Designing an antibody against a curlin-associated protein

A tyrosine sits on a short loop of our target, a large aromatic ring between an alanine and a glycine. The target is a curlin-associated protein from Betaproteobacteria, and our binder is an antibody Fv. Every structure and binding effect here is computed rather than measured.

Here is the target: MKKTVSFAAVVLALATVTAQAQTNCQYIGNQRVCNDAYGNSSTTQRIGNQNVTNYSNGGSATTQQIGNQNVTNYSNGESATSQLIGNQRVTNFSNGTSATTQQIGNQTVTNYSDGRTVTCQNIGNQRVCN

And here is the starting design: VH: QVQLKQSGPGLVQPGGSLSITCTVSGFSLTSYNVHWVRQSPGKGLEWLGVINGNGKTLYNTPFTSRLSINKDNSKSQVFFKMNSLQSNDTAIYYCARPDFFGHGTLDYWGQGTLVTVSA VL: DIQMTQSPVILSVSPGERVSFSCRASQSVYNNLHWYQQRTNGSPRLLIKYVSSLESGIPSRFSGSGSGTDFTLSINSVESEDIADYYCQQGYSPPTTFGAGTKLELK

The predicted pose of the binder on its target:
């Protein structure tokens, strides 16, 4: 079985609540809802061939697959493209930064070029990221 | 260019109210959170609260009964109001903005507003 | 609340010397630890985010290290423009909290 990051994991990495603290995500019906300790939240749902994320800061994002890439457009005018390269998902942002996401055991680890590291794992029916 | 410009210094009598306007440029208040931090000789840098892009607020617990943060997105203004000031509220008050994703940093700061609570 | 403890209160050094600033958190903040510089009469200025990532325009003589609860800011050769107060900040858990600062001065 290949240990690649799924489309849902990429959406999480790109569309995760812009939080300063630990984040918890779970599905509520057909929506993925994420919250952090600062009260920041996001909801993501599939609408047609796109994932649409709404953030508590008022912003939004849409993600769709175009060829072998996932393309995300943010409401602030920025964008991101991601694709699988070997066993890693590499994401490039329009501001020149980047991220890599890979599965390590029961965790996914995303390293951002600005120094942030996000480690996620499933705990029961929740996904917890630190 | 991202800028946060604050209204000028204030002198407040004990028990009085403080109002500061933070006028922003180079970004939309619908897309970014704005935080408030004060700096005093006694407690140093102290986080007061945040207003999110959709207008939700979170206040630091000691201030919940006397702090109100509001904004007008179309005027690019954030309004900070604190009631019942006492001498230990004398401080420099800052508004500050994180990045779009809120990665735990305060990337841009206003110039600060000195507030003195006179005896 | 997560308490951030900085030491020492004052660092006095000669130009060109290496200095280190210590910051300790009362519980793990993972890598959500940031450093700010504040010059006299200025606002805080973000220097380093997420322990070790330098902000654009910050000289390479600044570096950061640590994880979990123990963090260090270093200047490998102090210059006169580095005279300032330095603060660490955890962004992991509300309220976001700052250390009391370390003042850097020249002998």
């Amino acid at each position: 079985m290949k240990k690649t990051v799924s489309f849902a994991a990429v959406v999480l990495a790109l569309a995760t609540v812009t939080a300063q603290a630990q984040t918890n995500c779970q599905y509520i019906g057909n929506q993925r809802v994420c919250n952090d300790a600062y009260g920041n939240s996001s909801t993501t749902q599939r609408i047609g061939n796109q994932n649409v994320t709404n953030y508590s800061n008022g912003g939004s994002a849409t993600t769709q697959q175009i060829g072998n890439q996932n393309v995300t457009n943010y409401s602030n005018g920025e964008s991101a493209t991601s694709q699988l390269i070997g066993n890693q998902r590499v994401t490039n942002f329009s501001n020149g930064t980047s991220a890599t996401t890979q599965q390590i055991g029961n965790q996914t680890v995303t390293n951002y070029s600005d120094g942030r590291t996000v480690t996620c794992q499933n705990i029961g029916n929740q996904r917890v990221c630190n | 260019q991202v800028q946060l410009k604050q209204s000028g210094p204030g002198l407040v009598q004990p028990g009085g109210s403080l109002s500061i306007t933070c006028t922003v440029s180079g970004f939309s208040l619908t897309s970014y959170n704005v935080h408030w931090v004060r700096q005093s000789p006694g407690k140093g840098l102290e986080w007061l609260g945040v207003i999110n892009g959709n207008g939700k607020t979170l206040y630091n617990t000691p201030f919940t009964s006397r702090l109100s943060i509001n904004k007008d997105n179309s005027k690019s203004q954030v309004f900070f109001k604190m009631n019942s000031l006492q001498s230990n509220d004398t401080a420099i008050y800052y508004c500050a903005r994180p990045d779009f994703f809120g990665h735990g940093t305060l990337d841009y700061w206003g110039q600060g507003t000195l507030v003195t609570v006179s005896a | 609340d997560i308490q951030m403890t900085q030491s020492p209160v004052i660092l006095s050094v000669s130009p060109g010397e290496r200095v280190s600033f210590s910051c300790r958190a009362s519980q793990s903040v993972y890598n959500n630890l940031h450093w700010y510089q504040q010059r006299t009469n200025g606002s805080p200025r973000l220097l380093i985010k997420y322990v070790s990532s330098l902000e654009s325009g910050i000289p390479s003589r600044f570096s950061g290290s640590g994880s979990g609860t123990d963090f260090t800011l270093s200047i490998n050769s102090v210059e006169s423009e580095d005279i300032a107060d330095y603060y660490c900040q955890q962004g992991y858990s509300p309220p976001t909290t700052f250390g009391a600062g370390t003042k850097l001065e020249l002998k």

Numbering is sequential along each chain. Each round alters the template, the best design so far. We begin with a design that our model cannot place confidently on the target.

Round one is light-chain N31->S, and our model suggests that it enhances recognition. A defined complex emerges, with this CDR-L1 serine resting against target R116 and hydrogen bonding to the backbone of target T117. The shorter side chain probably fits better beside that strand. This becomes the template.

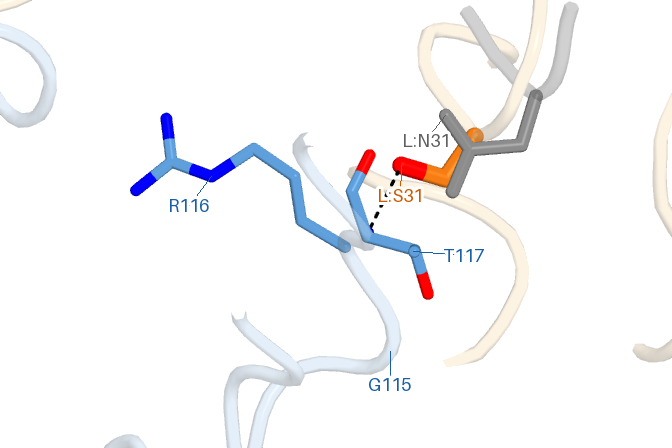
Light-chain N31->S, old side chain gray and new orange, with target G115, R116 and T117 in blue. Here and below, any dashes link polar atoms that lie close in one sampled model; the text follows the consensus of the predictions, so the two can differ.

Round two is heavy-chain F101->Y, and the predicted interaction suffers. This CDR-H3 phenylalanine lies against target T18 and Y74; with tyrosine, no reliable placement emerges. Perhaps the added hydroxyl is hard to accommodate in this template. We keep phenylalanine.

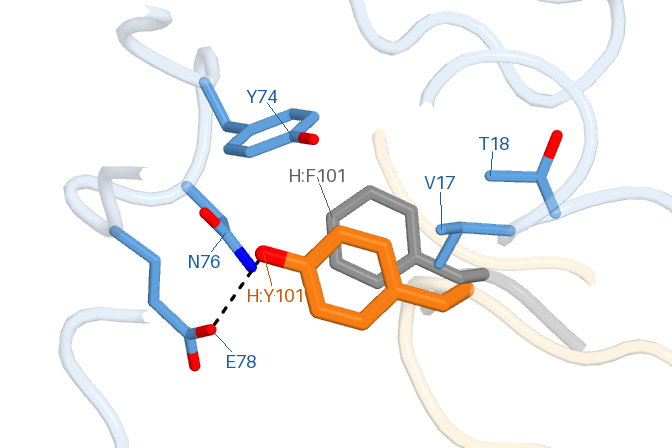
Heavy-chain F101->Y with target T18, Y74 and E78.

Round three pairs heavy-chain S31->R and N54->H, which destabilize the modelled complex. The serine's backbone bonds to target N57, and the asparagine hydrogen bonds to the backbone of target S56. Afterwards the docking is uncertain. Either larger residue might crowd that loop, and we keep neither.

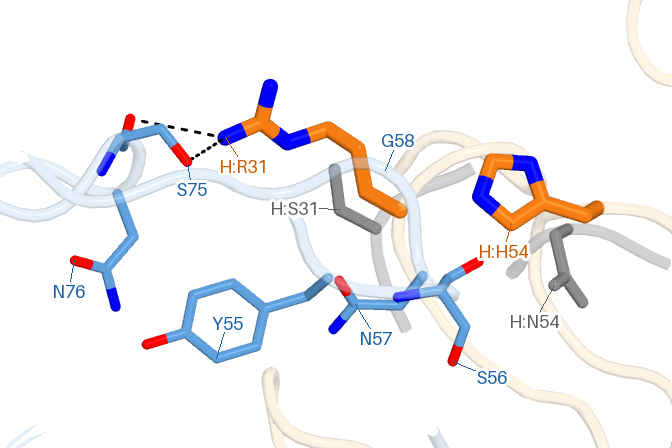
Heavy-chain S31->R and N54->H with target S56 and N57.

Round four combines heavy-chain F101->Y and G104->S with light-chain G91->S. Predicted affinity is essentially unaltered. The tyrosine retains the phenylalanine's partners, reaches target V17 and hydrogen bonds to target E78. Where the glycines hardly made contact, heavy-chain S104 bonds through its backbone to target Q20, and light-chain S91 likewise to target Y38. Packing is lost elsewhere on target Y38, R116 and N130, which may cancel the gains. The template stands.

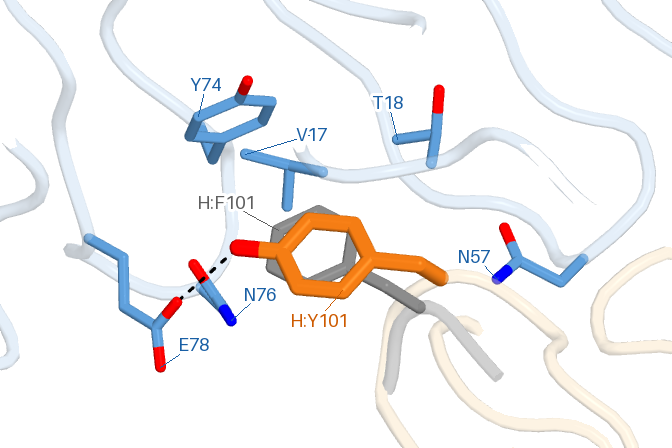
Heavy-chain F101->Y with target V17, T18, Y74 and E78.

Round five brings light-chain G91->D and S93->D, and we expect binding to be disfavoured. Both original CDR-L3 residues graze target Y38, and the variant finds no dependable position. A likely cause is the cost of stripping water from carboxylates beside an uncharged ring. We discard both.

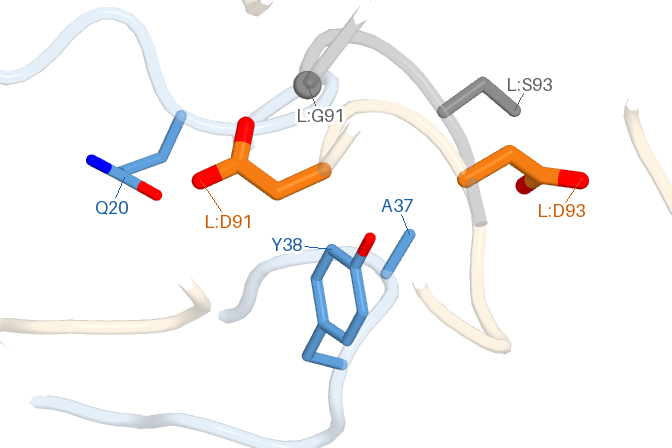
Light-chain G91->D and S93->D with target Q20, A37 and Y38.

Round six is light-chain P94->R with P95->L, and the computed effect is strongly unfavorable. Light-chain P94 sits against target A37 and Y38, and its neighbor brushes the same tyrosine. Without them, the model cannot settle on a complex. Prolines restrict the backbone, so these may hold CDR-L3 in shape. They stay.

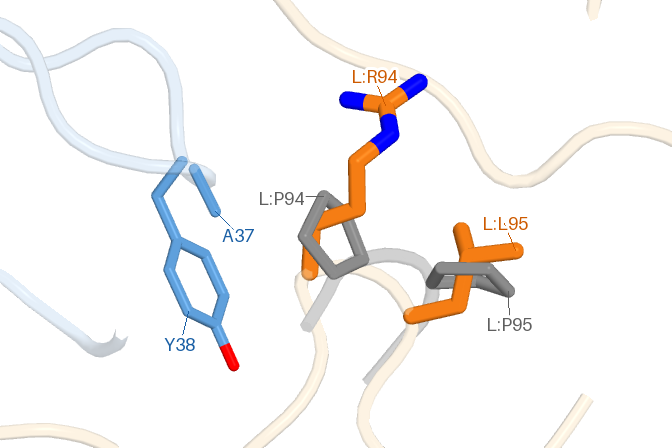
Light-chain P94->R and P95->L with target A37 and Y38.

Round seven is light-chain S52->F, which our model suggests has little effect on recognition. The serine only skims target D114 and G115, while the ring presses against both. Added contact need not mean added benefit, and the template is unchanged.

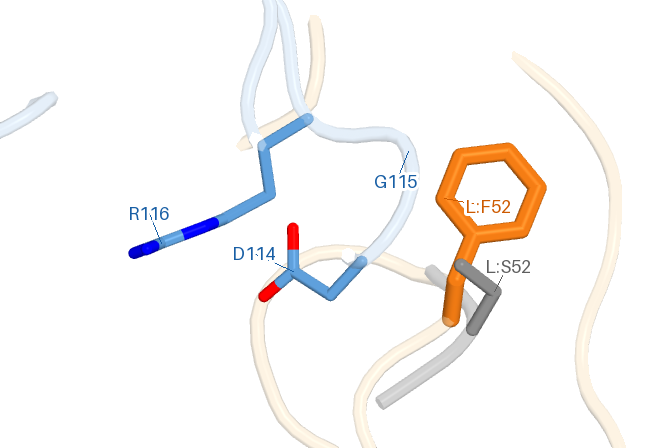
Light-chain S52->F with target D114, G115 and R116.

Round eight joins heavy-chain F100->W and G104->S with light-chain Y92->L, and the predicted interaction benefits. The tryptophan preserves a backbone bond to target N57 and contact with target N76, while its broader ring reaches target Y55 and G59. The serine again bonds to target Q20 and leans on target Y38. The leucine gives up the tyrosine's close contact with target Q22 and N130, including a hydrogen bond. We cannot apportion credit, and all three go forward.

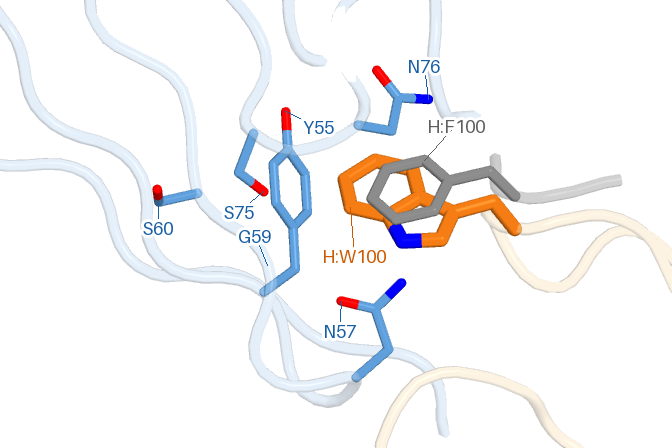
Heavy-chain F100->W with target Y55, N57, G59 and N76.

Round nine tries heavy-chain G53->S and light-chain G91->S, which stabilize the modelled complex. Both glycines made only glancing contact. Now the heavy-chain serine bonds to the backbone of target S56 and touches target N57, while the light-chain serine's backbone bonds to target Y38. Other contacts come and go, but these small polar residues plausibly fill gaps. We keep both.

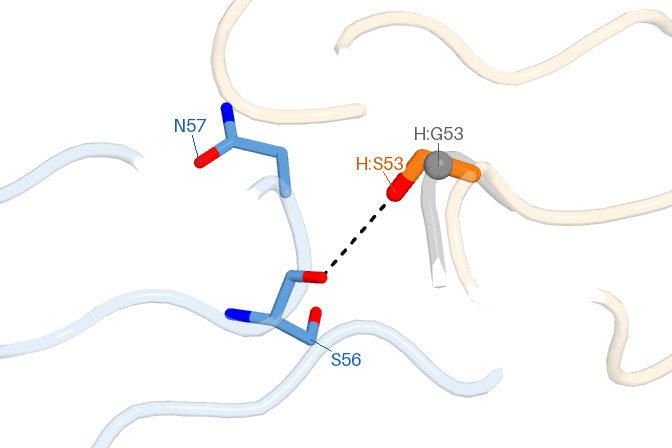
Heavy-chain G53->S with target S56 and N57.

Round ten is heavy-chain W100->P, and predicted affinity is compromised. The tryptophan spans target Y55, N57, G59 and N76, whereas proline holds no lasting contact. It lacks both the broad ring and a backbone amide hydrogen, and either could matter. Tryptophan stays.

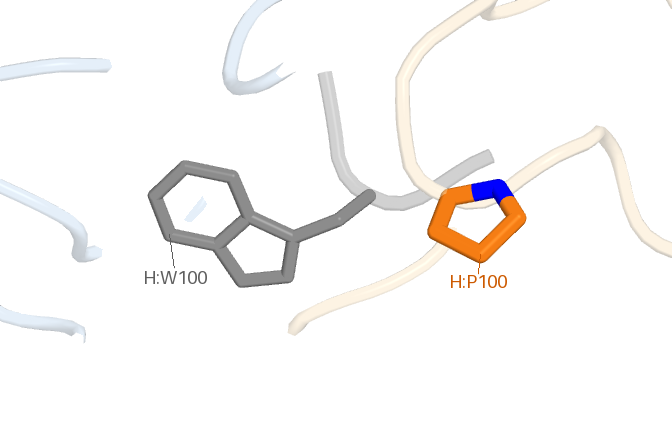
Heavy-chain W100->P, with the old binder laid onto the new pose.

Round eleven is light-chain Y50->T, and we expect binding to be favoured. Both residues lie against target R116, so the local contacts do not explain this. Elsewhere, heavy-chain T105 gains hydrogen bonds to target Q20 and heavy-chain H103 meets target N40, while some other heavy-chain contacts disappear. The smaller residue may let CDR-H3 resettle. Threonine enters the template.

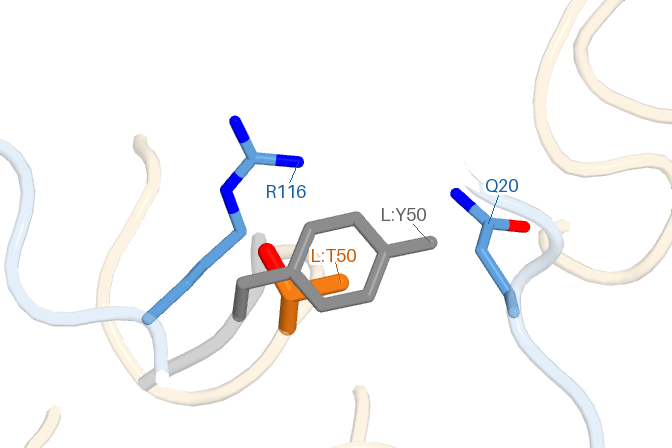
Light-chain Y50->T with target Q20 and R116.

Round twelve pairs light-chain S52->F and S93->Y, and the computed effect is favorable. The phenylalanine trades a hydrogen bond to the backbone of target D114 for packing across target D114, G115 and R116. The tyrosine meets target A37, where the serine's backbone had bonded to target Y38. Phenylalanine alone made little difference earlier, but in a different template, so we cannot simply credit the tyrosine. Both carry forward.

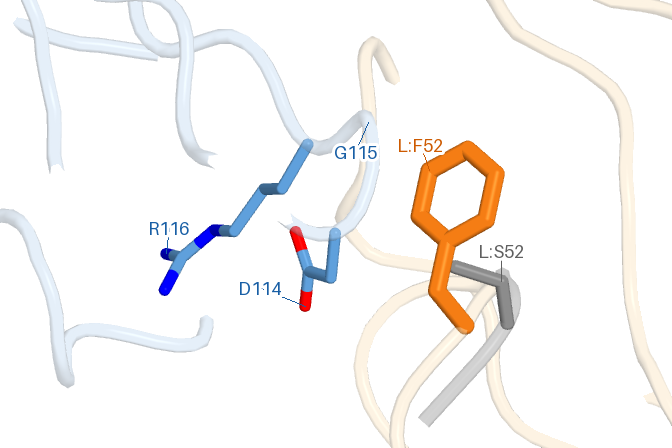
Light-chain S52->F with target D114, G115 and R116.

Round thirteen is heavy-chain S53->T with L58->F, and our model suggests that they hinder recognition. Threonine keeps the serine's contacts, and phenylalanine adds target G39 to the leucine's contact with target Y38. However, light-chain Y93 loses target A37, so the extra bulk may shift that loop. We keep neither substitution.

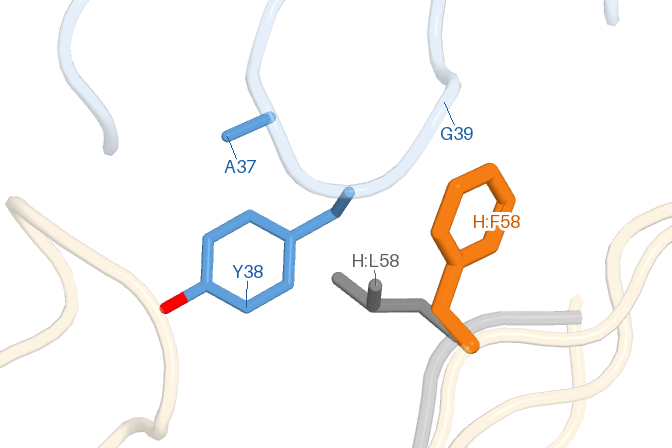
Heavy-chain L58->F with target A37, Y38 and G39.

Round fourteen combines heavy-chain L58->S with light-chain S31->L and S91->T, and the predicted interaction suffers badly. No trustworthy placement remains. The substitutions remove a leucine from target Y38, take away the hydroxyl that bonds to target T117, and add a methyl group beside target Q20 and Y38. Any of these could be responsible, and the template stands.

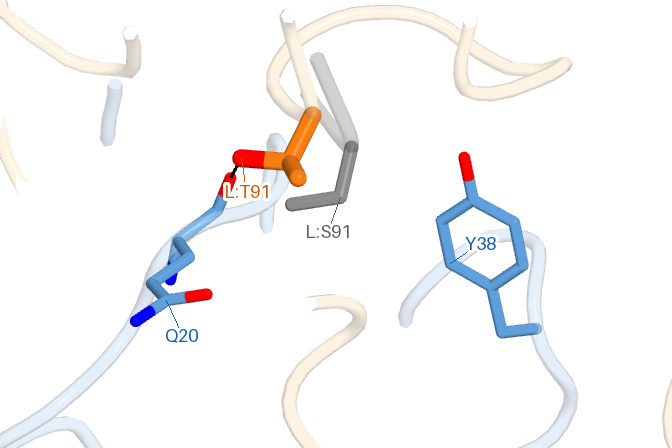
Light-chain S91->T with target Q20 and Y38.

Our best design is therefore the one from round twelve, confidently placed and predicted to bind far better than the start. It carries heavy-chain S53, W100 and S104, and light-chain S31, T50, F52, S91, L92 and Y93.

Here is its sequence: VH: QVQLKQSGPGLVQPGGSLSITCTVSGFSLTSYNVHWVRQSPGKGLEWLGVINSNGKTLYNTPFTSRLSINKDNSKSQVFFKMNSLQSNDTAIYYCARPDWFGHSTLDYWGQGTLVTVSA VL: DIQMTQSPVILSVSPGERVSFSCRASQSVYSNLHWYQQRTNGSPRLLIKTVFSLESGIPSRFSGSGSGTDFTLSINSVESEDIADYYCQQSLYPPTTFGAGTKLELK

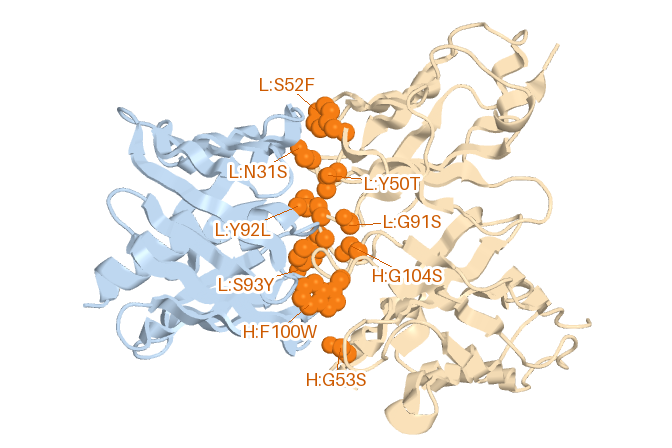
The whole final complex, target pale blue and binder pale orange, with side chains that differ from the start as orange spheres.

So what does this target want? The predictions favor nonpolar packing around target A37 and Y38, from heavy-chain W47 and L58 and light-chain Y93 and P94. They favor small polar residues bonding to target Q20, at heavy-chain S104 and T105 and light-chain S91, and serines against exposed target backbone, at light-chain S31 and heavy-chain S53. They prefer a broad aromatic at heavy-chain 100 over target N57 and G59, and a compact threonine at light-chain 50 beside target R116, where light-chain F52 also fits.

They argue against proline at heavy-chain 100, and show no gain from tyrosine at heavy-chain 101. More tentatively, since these substitutions came in groups, they discourage putting aspartates in CDR-L3, replacing its prolines, changing heavy-chain L58, or enlarging the small residues that bond to the target's backbone.